The target is a bacterial CdiA-CT RNase A domain-containing protein.

Target sequence: MTAPSVRARADRAATYPDRETEQWATRQVVTLNEQVIHRWLAQSTRRRLVVEATWPSRPEPVGTVLTFGMMLTGQPPVPVRGARVVLLRDPPGDAGPYGFTVHASFPVHL

Starting antibody Fv, numbered sequentially along each chain: VH: QVQLVQSGAEVKKPGASVKVSCKASGYTVANRLIHWVRQAPGQGLEWMGYINLKNGDAKYNEKFKGKATMTSDTSASTAYMELSSLRSDDTAVYYCARARLLRRLFAYWGQGTTVTVSS VL: DIVMTQSPSTLSASVGDRVTITCKASQSIYLNLAWYQQKPGKAPKLLISDSTTLESGVPSRFSGSGSGTEFTLTISSLQPDDFATYFCQQDRRTPLTFGQGTKLEIK

In silico complex, binder last:
């Protein structure tokens, strides 16, 4: 069993249940946004791109989110069926295969 | 739309060389890698390696080092694979292929180039 | 190298049958597996990525399952168009490797 993947921010923690789910979700978000990513790389100079997807009919949630407010009131993490991926454009001259790298991936409530 | 168009069939004698081309077109500029896969008669698929179309960097399956040389022409969006010192067991269909982003699972394939090596 | 072993090598079935093809990896490849269909004289066609994800335009009678070292491709109700050879392929580590193939023959 692979360890959970946790993404913490000042106001929340977002957790994939395992590395397999994180990989699946990250790849799906990128696949579903391939045209947006292509346009960003070809037609923009913007350093980062944020892309998202949801799977409302998926049998299992992709992860959980726990906000600071929920922690203060003792609420359990909320299961979510969406993910957000942050891409960074590679520096000029980089030998990478895509022109970008995945900077972050985490489950989100959308 | 992504397309991979390969050069035509080749018949060669043992000891010769052959250079197969693969021209990429379409909007999928983000995935810079062109992979090469061979299929000998009787049906195994073997990954040979890839080349980065942007900078010409190649990675080879160790099995094909010394046999295959991959190069590219970035301005023409074309990858090349040269096979040297051909033997009869180099007879195969050679495919170029391109994966979806973040994967090495091939969503796009060229039509294949048949190379026949016979005396 | 990661060895991919398919079974069976040949499978005969009738239209309407449910068929299952198995692929085993010599070490864990997590979900890093594709299934391809190849008809004579044609390039392989990607059917399933990431073990379970059906590629766009692929009929819903195709499904995939498994993670780690054992994977299956299932065709729930075999159609005449499904006569072909099927390959699995891992993308966890280079060299990328394919199973030896399963030839599906329609009775």

Nothing here was measured at the bench: the structures and all effects on binding are computed predictions.

### Mutant 1: H:Y27R

H:Y27R left predicted affinity essentially unchanged, so the starting Fv remained the working design. In CDR-H1, H:Tyr27 had rested against target Gln35 and His38, with a backbone hydrogen bond to the latter (target residues carry no prefix). Arginine found no lasting partner, suggesting that those contacts contributed little.

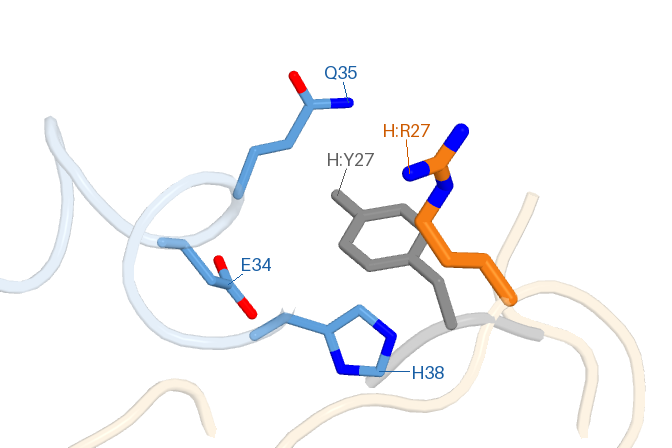
H:Y27R beside Glu34, Gln35 and His38, with the old side chain gray, the new one orange and target residues blue. Throughout, dashed lines are the polar contacts of just the one model drawn; the discussion ignores those that don't recur across predictions.

### Mutant 2: L:L31Y

L:L31Y ranked higher and became the working design. The CDR-L1 leucine had leaned on Glu20, whereas tyrosine made no persistent contact. Elsewhere, H:Lys54 reached Ala95 and H:Tyr27 left Gln35. These shifts did not clearly explain the gain.

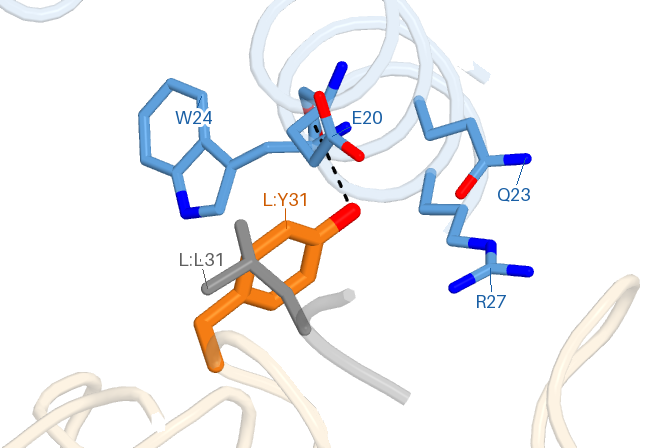
L:L31Y with target Glu20, Gln23, Trp24 and Arg27.

### Mutant 3: H:R100H/H:L101K

H:R100H/H:L101K was predicted to destabilize the complex severely. In CDR-H3, H:Arg100 had formed a salt bridge with Glu34, while H:Leu101 nestled among residues including Val30, Ile37, Tyr98 and Phe100. The mutant could not be placed reliably. Losing the ion pair and putting a charge into a largely hydrophobic site were both plausible causes.

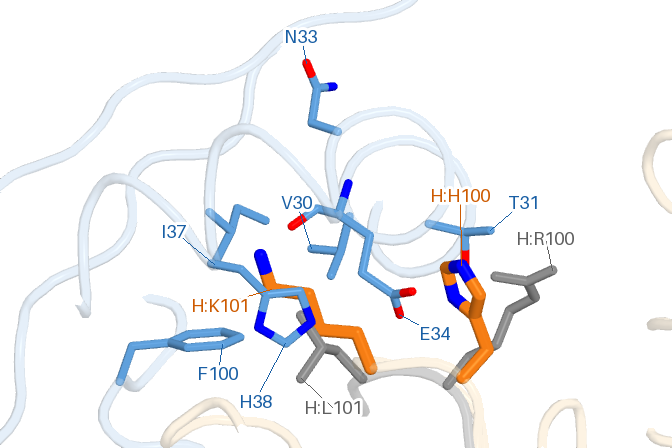
H:R100H/H:L101K laid onto the earlier design's pose, near target Val30, Glu34, Ile37 and Phe100.

### Mutant 4: H:V29M/H:L102V

H:V29M/H:L102V was a far poorer predicted binder. H:Val29 had only grazed Leu41, Tyr98 and Gly99, but H:Leu102 had fitted against Val30, Tyr98 and Phe100. The new binding geometry was uncertain. A shorter, beta-branched valine may have filled that patch badly, although the methionine could also have been responsible.

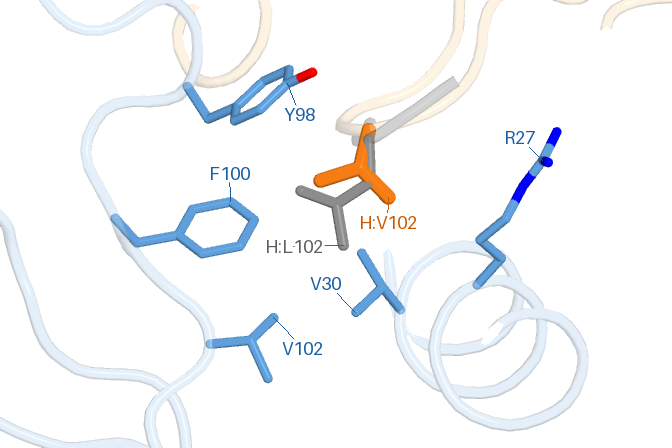
H:L102V among target Val30, Tyr98, Phe100 and Val102.

### Mutant 5: H:L102M/H:R103D

H:L102M/H:R103D was expected to reduce affinity. Methionine kept the leucine's hydrophobic partners and added target Val102. H:Arg103 had lain against Arg27 despite their like charges, whereas aspartate hardly reached it. Even with a new salt bridge from L:Asp50 to Arg27, better charge matching did not pay, perhaps because the long side chain's packing mattered more.

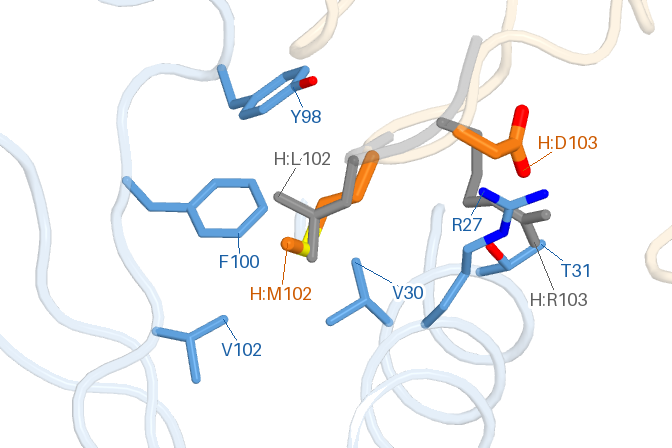
H:L102M/H:R103D with target Arg27, Val30, Thr31, Tyr98 and Phe100.

### Mutant 6: H:N55M/L:T53Y

H:N55M/L:T53Y ranked level with the working design and was not kept. In CDR-H2, methionine touched Ala95 just as asparagine had. In CDR-L2, tyrosine settled against Trp24, where threonine had merely brushed Gln28. H:Leu102 gained a backbone hydrogen bond to Tyr98, but L:Asn32 lost its bond to Arg27 and H:Lys54 left Ala95, so gains and losses may have cancelled.

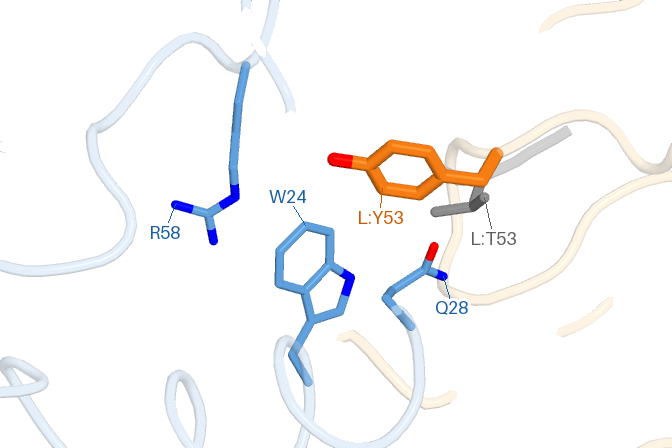
L:T53Y near target Trp24, Gln28 and Arg58.

### Mutant 7: H:R32Q/H:L101M

With H:R32Q/H:L101M, the design ranked far lower. H:Arg32 had hydrogen-bonded to the backbone of Asp94 and Gly96. Glutamine retained only the Pro97 contacts, and CDR-H2 lost its hold on Ala95. Methionine kept most of H:Leu101's neighbours but gave up Tyr98 and the backbone hydrogen bond to Glu34. Two areas suffered together, so neither mutation could be blamed alone.

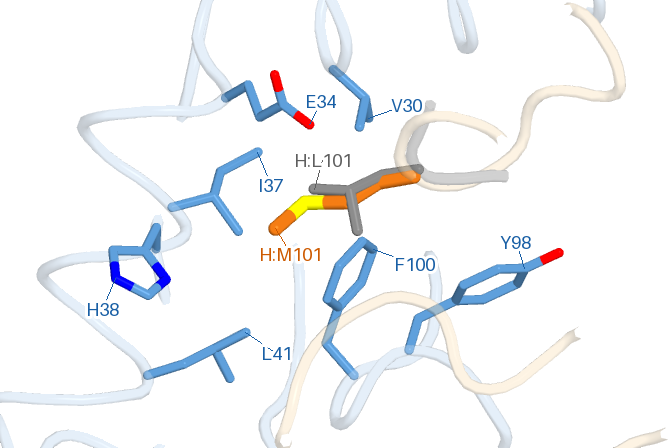
H:L101M among target Val30, Glu34, Ile37, Tyr98 and Phe100.

### Mutant 8: H:R32Q/H:N52Y

H:R32Q/H:N52Y was predicted to destabilize the complex. Glutamine again lacked the bonds to Asp94 and Gly96. Tyrosine preserved H:Asn52's bond to the Ala95 backbone, added one to Gly96 and lay across Gly96 and Pro97. However, H:Lys54 and H:Asn55 left Ala95, and H:Tyr108 lost its bond to Glu34. The ring's new contacts apparently could not cover these losses.

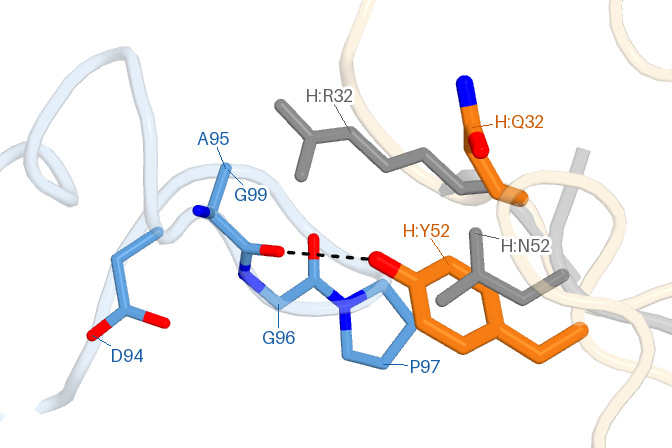
H:R32Q/H:N52Y beside target Asp94, Ala95, Gly96 and Pro97.

### Mutant 9: H:V29F/H:R103G

H:V29F/H:R103G gave a poorer predicted binder. Phenylalanine turned the valine's glancing contact into packing against Leu41 and Ala42, while glycine gave up most of the contact with Arg27. Nearby, H:Leu101 lost His38 and its backbone bond to Glu34. Glycine's flexibility may have loosened CDR-H3, or the new ring may have displaced it.

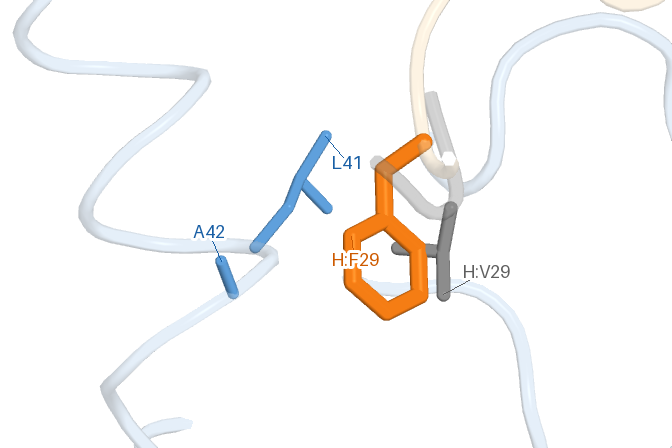
H:V29F next to target Leu41 and Ala42.

### Mutant 10: L:Y30V

L:Y30V made no appreciable difference to predicted affinity and was not carried forward. Tyrosine had rested on Glu20, which valine scarcely reached. L:Tyr31 picked up Trp24, while L:Asn32 lost its bond to Arg27. The ring of L:Tyr30 therefore seemed dispensable.

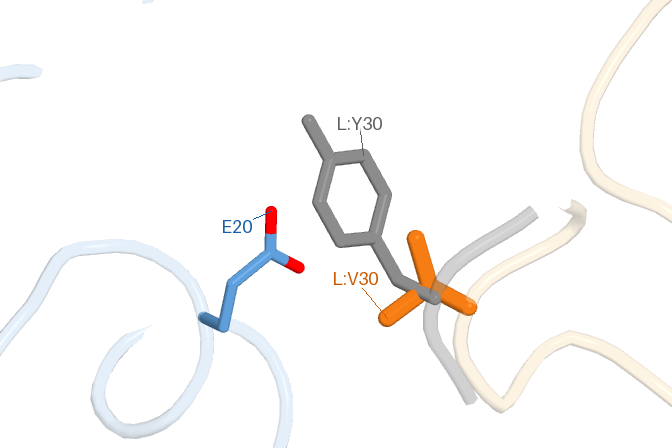
L:Y30V beside target Glu20.

### Mutant 11: H:R32G/H:Y108V

H:R32G/H:Y108V was expected to reduce affinity sharply. Glycine kept the main-chain hydrogen bond with Pro97 but none of the arginine's other contacts, and CDR-H2 again let go of Ala95. At the end of CDR-H3, valine could not replace H:Tyr108's hydrogen bond to Glu34. The result fitted an anchoring role for H:Arg32 without isolating it.

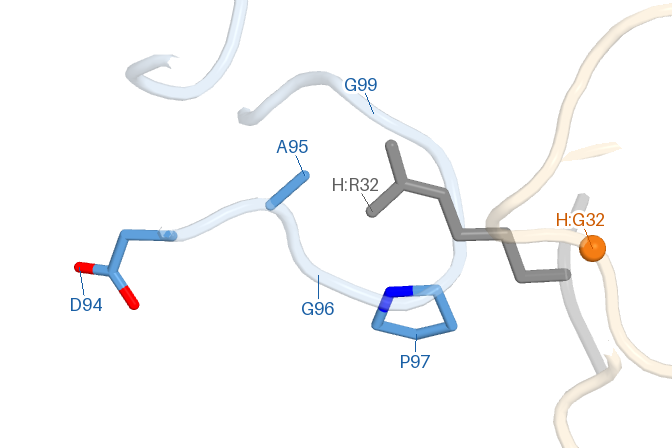
H:R32G with target Asp94, Ala95, Gly96 and Pro97.

### Mutant 12: H:L102Y/L:Y31L

H:L102Y/L:Y31L ranked lower. Tyrosine added Arg27 and Val102 to H:Leu102's target partners, although H:Leu101 lost His38. The restored L:Leu31 touched Trp24, where L:Tyr31 had lacked a steady partner. Since this reversed an earlier favorable mutation, the decline could not be assigned to the larger CDR-H3 residue alone.

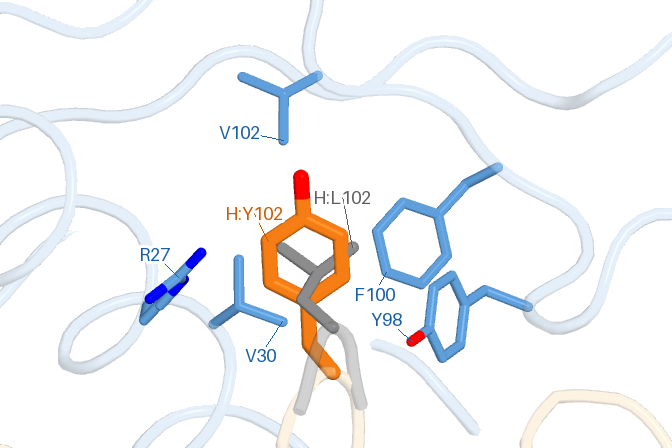
H:L102Y among target Arg27, Val30, Tyr98, Phe100 and Val102.

### Mutant 13: H:L102F/L:Y30R

H:L102F/L:Y30R was predicted to destabilize the complex greatly. The original residues had met the Val30, Tyr98 and Phe100 patch and Glu20, respectively. No trustworthy pose emerged, so contacts could not explain the drop. A rigid ring may have suited the patch less well than leucine, but the arginine's share was unknown.

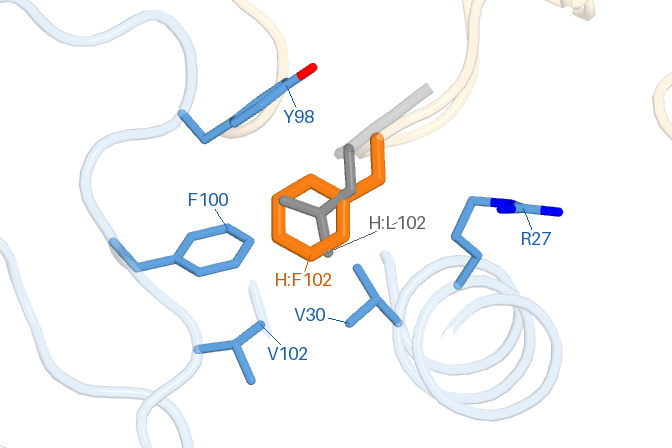
H:L102F with target Arg27, Val30, Tyr98 and Phe100.

### Mutant 14: H:R103K/L:T53V

H:R103K/L:T53V was expected to enhance affinity, and both mutations joined L:L31Y in the working design. Lysine preserved the packing against Arg27 and hydrogen-bonded to Gln28 and Thr31, without the arginine's close approach of like charges. Valine, like the threonine before it, only skimmed the target.

Around them, L:Asp50 traded its Trp24 contact for a salt bridge with Arg27, L:Tyr31 met Trp24, and H:Leu102 gained a backbone bond to Tyr98. Lysine plausibly kept a useful reach while easing repulsion, though it was never tried alone.

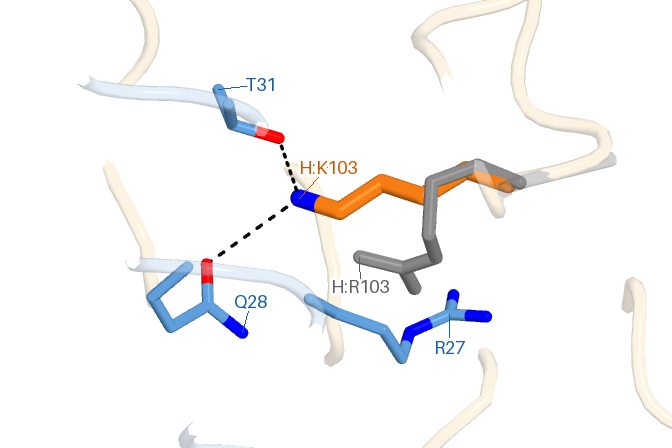
H:R103K beside target Arg27, Gln28 and Thr31.

### Mutant 15: H:L105S/L:T52S

H:L105S/L:T52S was a better predicted binder and became the working design. H:Leu105 in CDR-H3 had just brushed Arg27, L:Thr52 in CDR-L2 had no stable contact, and neither serine engaged the target. Elsewhere, H:Asn31 gained packing with Tyr98, H:Arg100 with Glu34 and H:Leu102 with Thr26. H:Leu101 lost His38, and H:Leu102 lost Phe100 and a backbone bond to Arg27. The benefit was probably indirect, perhaps through the way the loops settled.

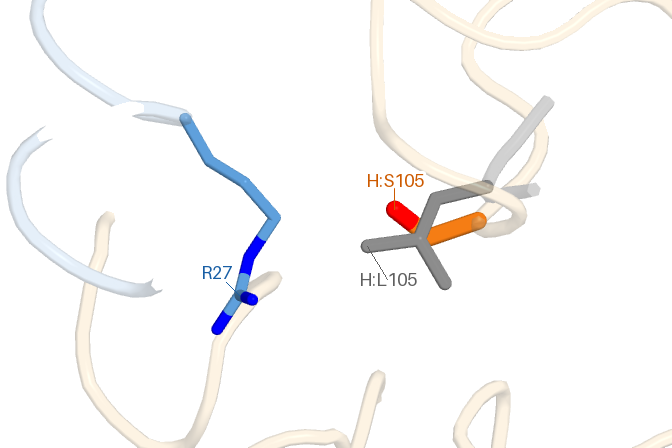
H:L105S near target Arg27.

### The resulting design

The best design combined H:R103K/H:L105S/L:L31Y/L:T52S/L:T53V. It ranked far higher than the starting Fv, and its interface was predicted with confidence.

Final sequence: VH: QVQLVQSGAEVKKPGASVKVSCKASGYTVANRLIHWVRQAPGQGLEWMGYINLKNGDAKYNEKFKGKATMTSDTSASTAYMELSSLRSDDTAVYYCARARLLKRSFAYWGQGTTVTVSS VL: DIVMTQSPSTLSASVGDRVTITCKASQSIYYNLAWYQQKPGKAPKLLISDSSVLESGVPSRFSGSGSGTEFTLTISSLQPDDFATYFCQQDRRTPLTFGQGTKLEIK

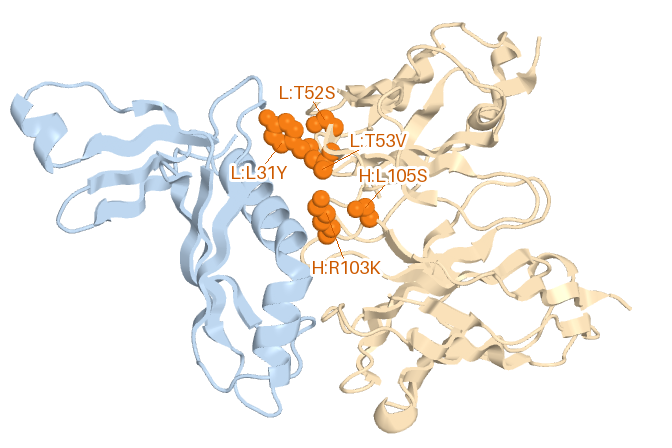
The whole final complex, with the target pale blue, the binder pale orange and side chains that differ from the start as orange spheres.

### What the predictions favored

Most mutations came in pairs, so preferences at single positions remained inferences. At the centre, the predictions favored leucines at H:101 and H:102 against the hydrophobic surface around Val30, Ile37, Tyr98 and Phe100, with H:Arg100 pairing with Glu34. The target loop from Asp94 to Pro97 appeared to want hydrogen-bond donors for its backbone, supplied by the long H:Arg32 and by H:Asn52. Every mutant that replaced one of these binder residues ranked lower.

Near Arg27, the favored arrangement was a lysine at H:103 reaching Gln28 and Thr31, with L:Asp50 providing the countercharge. L:Tyr31 and L:Val53 ended up against Trp24, and small serines suited H:105 and L:52, while H:27 and L:30 each tolerated a substitution. The predictions argued against shortening H:32 or H:103 to residues with much less reach, putting charge or a different shape into the leucine pair, and assuming that extra contacts alone would improve a design.